# Designing a minibinder for a DUF3263 domain-containing protein

The target is a DUF3263 domain-containing protein from Galactobacter caseinivorans.

Target sequence: MGGGADVDEPVESEAKGPLKAGLSALDQAMLDLEARSSQRPGAKQETIRSTLHMTSAQFYQRLNALIDTEAALAYAPMLVRRLRASREGRLRVPGRPTSG

Starting binder sequence: MSEPLRRLFEALRELAEAAREKGVEVDITISYDGGEVGIRYEGFVYFIDLETGIWVVELEPEYDSRFFVEGSPNPSLEAAARQVRALAEDVRR

All structures and effects described here come from comparing computer predictions, and none has been measured.

## The binder's sheet, loops and second helix

Round 1 makes three changes to the binder: aspartate in place of Glu36, aspartate in place of Glu60, and tyrosine in place of Phe67. Glu36, on the second strand, hydrogen-bonds to the target's Gln45, Thr55, Ser56 and Ala57. Loop residue Glu60 has no lasting contact, while Phe67, also in a loop, rests against the target's Tyr60, Leu63 and Leu83.

Introducing these changes increases predicted affinity, and this design becomes the template, the one that further changes build on. Asp36 keeps bonds to Gln45 and the Ser56 backbone, and Asp60 stays free. Tyr67 hydrogen-bonds to the target's Asn64, packs against Ile67, Leu83 and Arg87, and pairs backbones with Ser86. A hydroxyl-bearing ring plausibly suits this partly polar patch, but no single change can be credited.

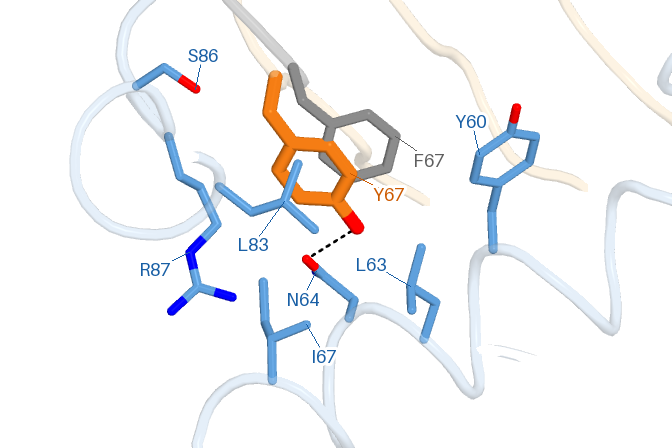
Tyrosine (orange) in place of the binder's Phe67 (gray), with target residues in blue, including Tyr60, Asn64, Ile67, Leu83 and Ser86. The close-ups each come from a single predicted structure, whose polar contacts are dashed; the discussion ignores those that don't recur across predictions.

Round 2 puts isoleucine in place of Phe47, on the third strand, where the ring lies against the target's Gln45, Ser56, Ala57 and Tyr60. Predicted binding goes down sharply. The variant has no reliably modelled position on the target, so its contacts are unknown. A shorter, branched side chain probably cannot cover the surface that the flat ring spans.

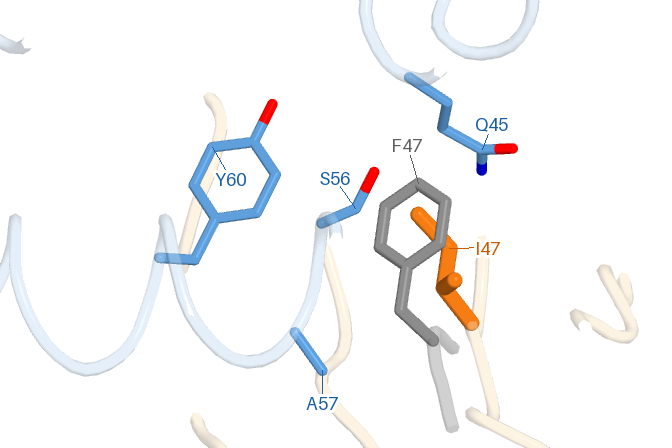
Isoleucine in place of Phe47, with the target's Gln45, Ser56, Ala57 and Tyr60.

Round 3 tries methionine in place of Ala86, a residue of the second helix that sits against the target's Gly95. Predicted binding under this change is severely impaired. Met86 reaches Gly95, Arg96 and Pro97, and the binder's Gln83 gains a hydrogen bond to the Gly95 backbone. These added contacts do not explain the loss, though the longer side chain may crowd the target's loop.

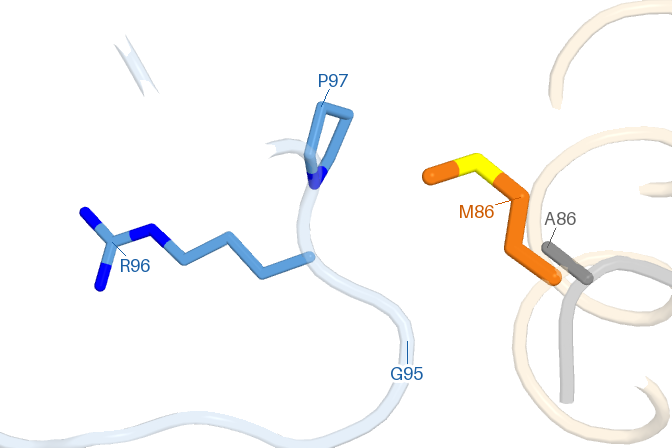
Methionine in place of Ala86, with the target's Gly95, Arg96 and Pro97.

Round 4 places arginine at Trp55, on the fourth strand, which only grazes the target's Ala57. Introducing arginine greatly decreases predicted affinity, and no dependable complex emerges. So light a contact hardly accounts for this. The tryptophan may support the binder's own fold, or a positive charge may be unwelcome near an arginine-rich target.

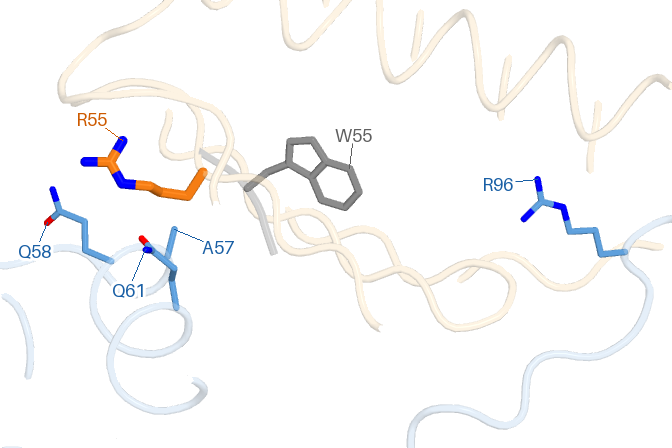
Arginine in place of Trp55, with the target's Ala57, Gln58, Gln61 and Arg96.

## Around the target's Tyr60, Ser86 and Arg92

Round 5 puts isoleucine in place of Glu58, a fourth-strand residue that packs against the target's Tyr60. Predicted binding goes up, and the variant becomes the template. Ile58 touches the same tyrosine, so the difference is probably one of chemistry. A hydrocarbon side chain is easier to bury against a ring than a carboxylate, and isoleucine also favors strands.

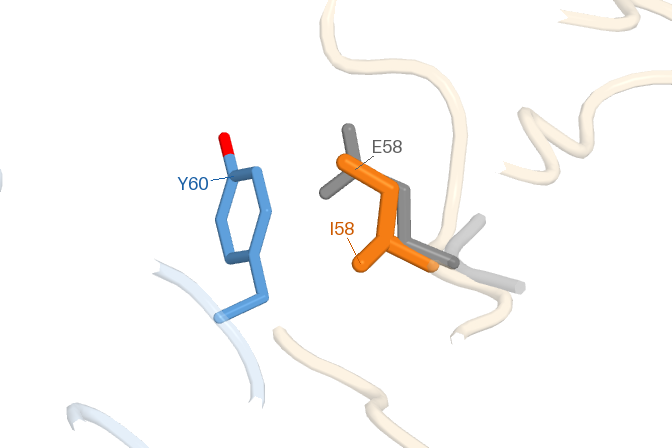
Isoleucine in place of Glu58, beside the target's Tyr60.

Round 6 tries isoleucine in place of Arg66, a loop residue that brushes the target's Ser86 and Leu91. Binding under this change is predicted to be impaired. Ile66 does pack against Ser86, so the contacts offer no clear explanation. This loop may simply prefer a long, flexible, charged side chain.

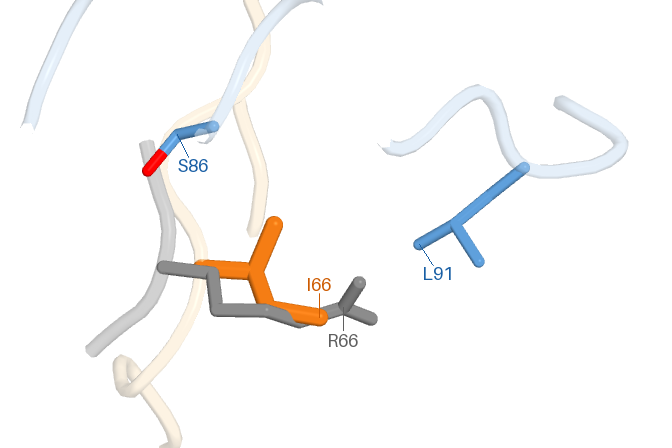
Isoleucine in place of Arg66, with the target's Ser86 and Leu91.

Round 7 puts arginine in place of Asp90, on the second helix, which forms a salt bridge with the target's Arg92 and leans on Pro94. Introducing the opposite charge decreases predicted affinity. Arg90 finds no stable partner, and the binder shifts. Its Phe68 gains contact with the target's Asn64, but Tyr41, Phe44 and Tyr46 lose contacts with the target's Val93 and Pro94. Repulsion from Arg92 probably unsettles this stretch.

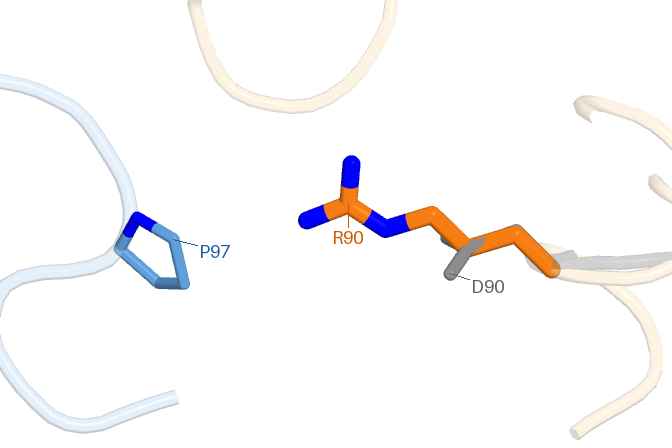
Arginine in place of Asp90, near the target's Pro97, with the template superposed on the variant's pose.

## The target's helix at Ala57 and loop at Pro94

Round 8 combines glutamine in place of Asp49, glutamine in place of Ile54, and tyrosine in place of Asp60. Asp49, on the third strand, hydrogen-bonds to the target's Thr55 and Gln58. Ile54, on the fourth, covers the target's Ala57, and Asp60 just skims its Pro41.

Predicted binding falls steeply, and the variant cannot be placed with confidence. Losing both a charged hydrogen-bond acceptor and a nonpolar contact at the start of the target's helix could be responsible, but this round cannot separate the three changes.

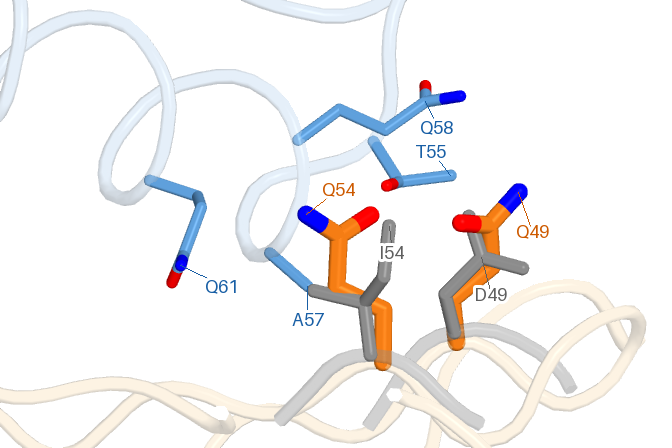
Glutamines in place of Asp49 and Ile54, with the target's Thr55, Ala57, Gln58 and Gln61.

Round 9 tries methionine in place of Phe47, the ring that spans the target's Gln45, Ser56, Ala57 and Tyr60. Modelled binding under this change is badly impaired. Met47 keeps the last three partners but misses Gln45, and the binder's Asp36 loses its bond to the Ser56 backbone. Since isoleucine also fares poorly here, the site seems to need the ring's shape as well as its nonpolar character.

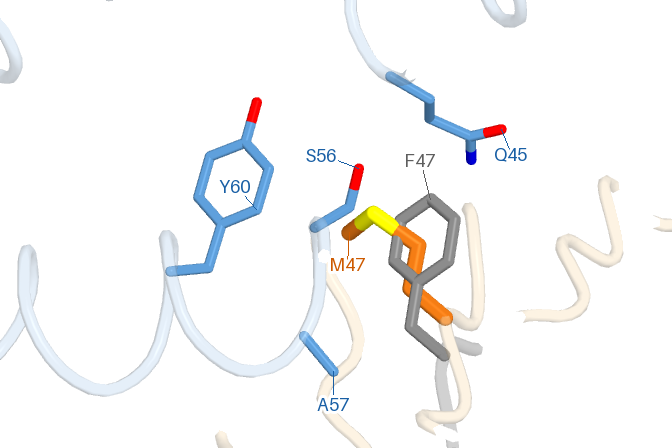
Methionine in place of Phe47, with the target's Gln45, Ser56, Ala57 and Tyr60.

Round 10 puts arginine in place of Leu87, which packs against the target's Pro94 from the second helix. Introducing it greatly decreases predicted affinity and leaves no trustworthy arrangement of the two chains. Proline's ring suits a nonpolar neighbor, and the change probably spoils that match while bringing positive charge near the target's Arg96.

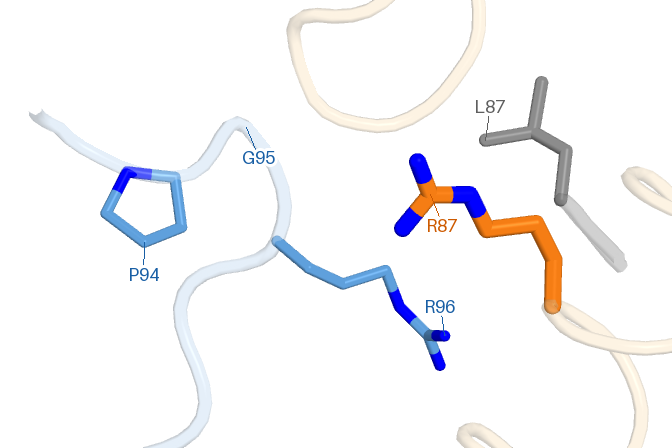
Arginine in place of Leu87, with the target's Pro94, Gly95 and Arg96.

Round 11 tries serine in place of Val56, a fourth-strand residue nestled against the target's Ala57, Tyr60 and Gln61. Predicted binding goes down. Ser56 retains only Ala57, although the binder's Ile54 picks up the target's Gln58. The small, polar serine probably leaves unfilled space against the helix.

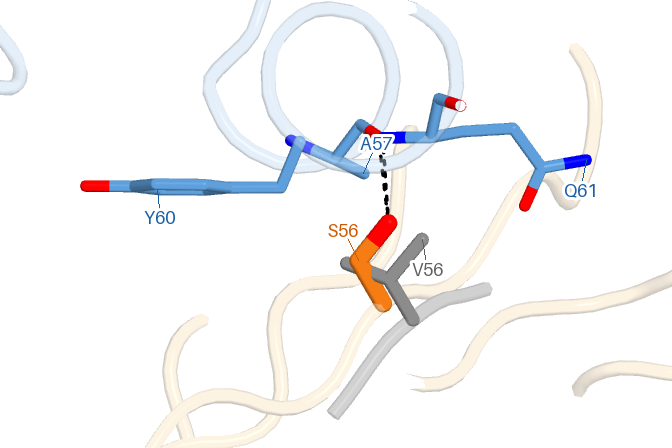
Serine in place of Val56, with the target's Ala57, Tyr60 and Gln61.

Round 12 puts leucine in place of Gln83, on the second helix, which hydrogen-bonds to the backbone of the target's Gly95. Predicted binding under this change is improved, and Leu83 is carried into the template.

The leucine itself hardly meets Gly95 and Arg96. Elsewhere, the binder's Trp55, Tyr67 and Phe68 gain packing against the target's Arg96, Asn64 and Glu88, respectively, while Asp90 leaves Pro94. The benefit may be indirect, with leucine steadying the helix and letting other residues settle.

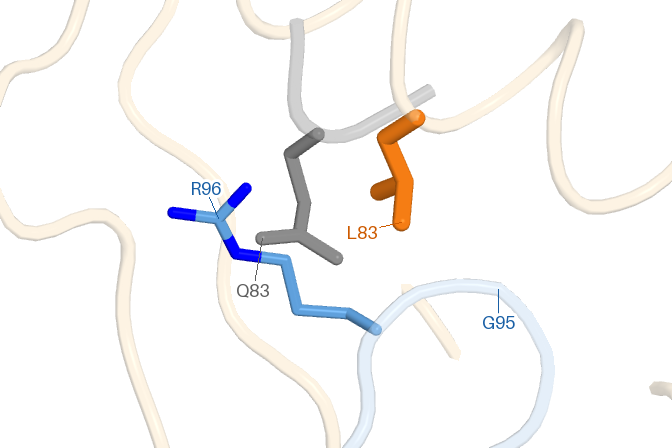
Leucine in place of Gln83, with the target's Gly95 and Arg96.

Round 13 tries phenylalanine in place of Tyr41, a second-strand residue lying against the target's Pro94. Introducing this change, which removes only a hydroxyl, greatly decreases predicted affinity.

Phe41 still touches Pro94, but the binder moves. Its Arg66 loses a salt bridge that the template now makes with the target's Glu88, and Tyr67 loses its hydrogen bond to Asn64. New contacts with the target's Gln61, Asn64 and Gly95 evidently do not compensate. The hydroxyl may help set the binder's shape, though no target contact reveals its role.

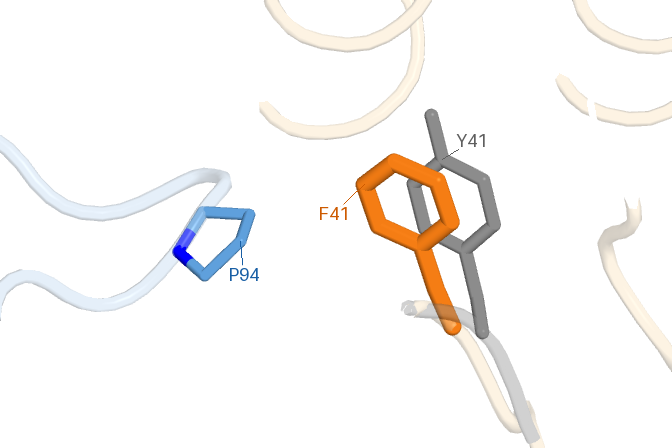
Phenylalanine in place of Tyr41, beside the target's Pro94.

Round 14 puts asparagine in place of Asp49, the hydrogen-bond partner of the target's Thr55 and Gln58. Predicted binding drops sharply. Asn49 keeps only the bond to Thr55, and the binder's Tyr67 loses a backbone hydrogen bond with the target's Ser86. Asparagine is nearly the same size as aspartate, so the carboxylate probably matters, as negative charge suits the start of a helix. This also fits round 8, which included a neutral glutamine here.

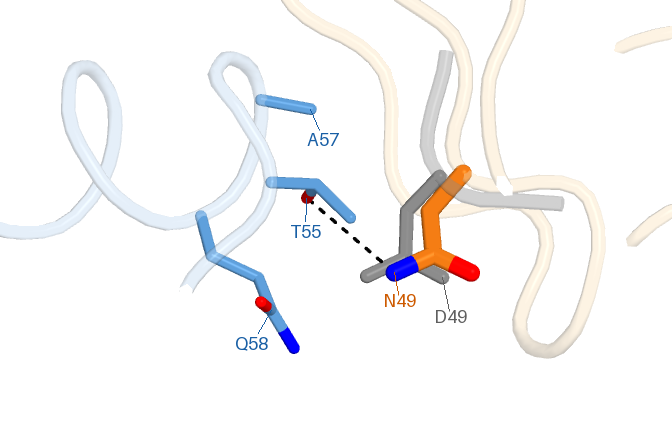
Asparagine in place of Asp49, with the target's Thr55, Ala57 and Gln58.

Round 15 tries tyrosine in place of Val57, which contacts the target's Val93 from the fourth strand. Predicted binding under this change is heavily impaired, with no convincing placement on the target. The large ring probably does not fit where the two valines meet.

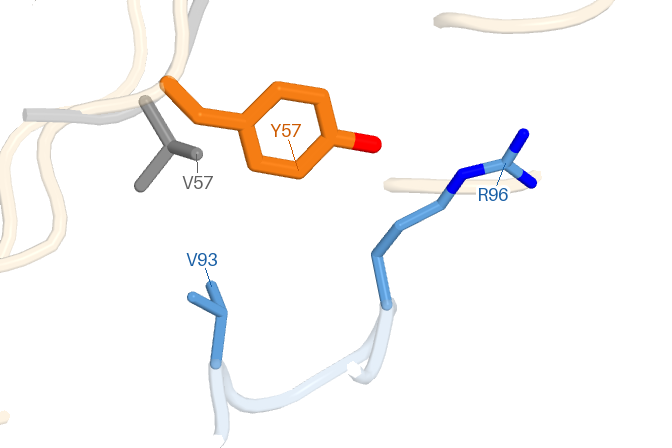
Tyrosine in place of Val57, with the target's Val93 and Arg96, the variant superposed on the template's pose.

## The sheet and its flanking loops

Round 16 puts tyrosine in place of Ile54, which rests on the target's Ala57. Introducing it leaves predicted affinity about the same, so the template keeps isoleucine. Tyr54 touches both Ala57 and Gln61, and the binder's Phe68 gains contact with the target's Arg90. There seems to be room for a ring here, but little to gain from one.

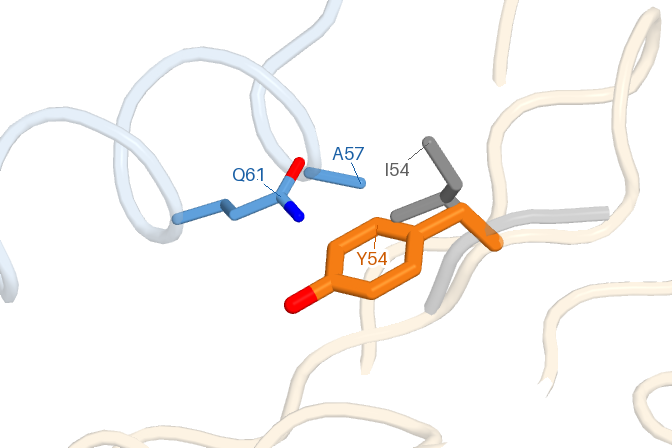
Tyrosine in place of Ile54, with the target's Ala57 and Gln61.

Round 17 tries lysine in place of Val37, a second-strand residue in glancing contact with the target's Gln45. Predicted binding goes down steeply, and the complex is too uncertain to interpret. The faint original contact cannot explain this. Lysine may instead disrupt packing within the binder.

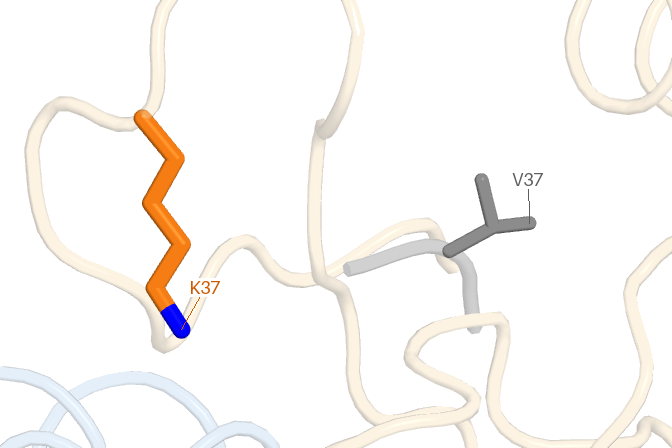
Lysine in place of Val37, with the variant superposed on the template's pose and no target residue near enough to show.

Round 18 changes three loop residues: tyrosine in place of Asp33, tyrosine in place of Glu62, and threonine in place of Arg66. The originals form salt bridges with the target's Arg49, Arg40 and Glu88, respectively.

Predicted binding under these changes is greatly impaired. Tyr33 scarcely reaches Arg49, Tyr62 has no lasting partner, and Thr66 instead bonds to the target's Lys44 and touches Tyr60. The binder's Tyr67 also lets go of the target's Asn64. Losing the charge pairs is a likely cause, although their separate shares are unknown.

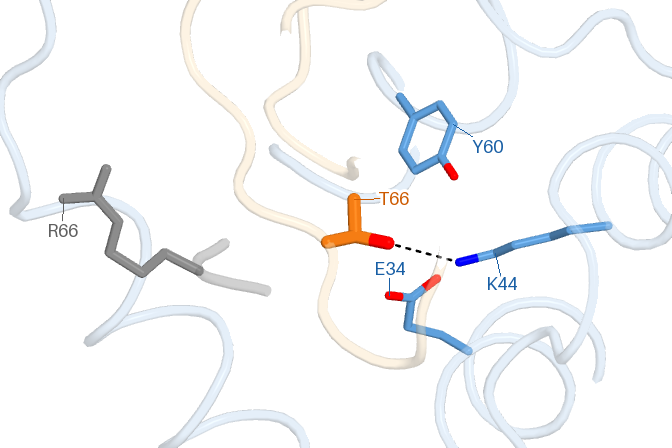
Threonine in place of Arg66, with the target's Glu34, Lys44 and Tyr60, the template superposed on the variant's pose.

## The complete interface

The best design overall is the template from round 12, which carries Asp36, Ile58, Asp60, Tyr67 and Leu83. It is predicted to bind far better than the starting design, and its interface is modelled with confidence.

Final binder sequence: MSEPLRRLFEALRELAEAAREKGVEVDITISYDGGDVGIRYEGFVYFIDLETGIWVVILDPEYDSRYFVEGSPNPSLEAAARLVRALAEDVRR

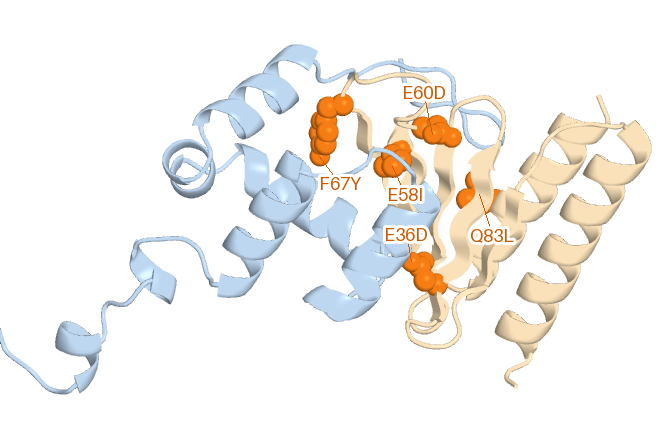
The final complex, with the target pale blue, the binder pale orange, and side chains that differ from the start as orange spheres.

Against the target's helix around Ala57 and Tyr60, the predictions favor a nonpolar binder surface, with the ring of Phe47 and the branched side chains of Val56 and Ile58. Position 54 accepts isoleucine or tyrosine. At the start of that helix they favor the carboxylate of Asp49. Asp36 and Tyr67 add hydrogen bonds, though their benefit is seen only in combination with each other and Asp60.

Along the target's loop from Val93 to Arg96, the predictions favor Tyr41 with its hydroxyl, compact residues at Val57 and Ala86, and leucines at 83 and 87. They also favor keeping Trp55 and Val37, possibly for the binder's own fold, and the charged set of Asp33, Glu62 and Arg66 opposite the target's Arg49, Arg40 and Glu88.

They argue against new positive charges at binder positions 37, 55, 87 and 90, extra bulk at 57 and 86, a small polar residue at 56, and losing the ring at 47 or the charge at 49.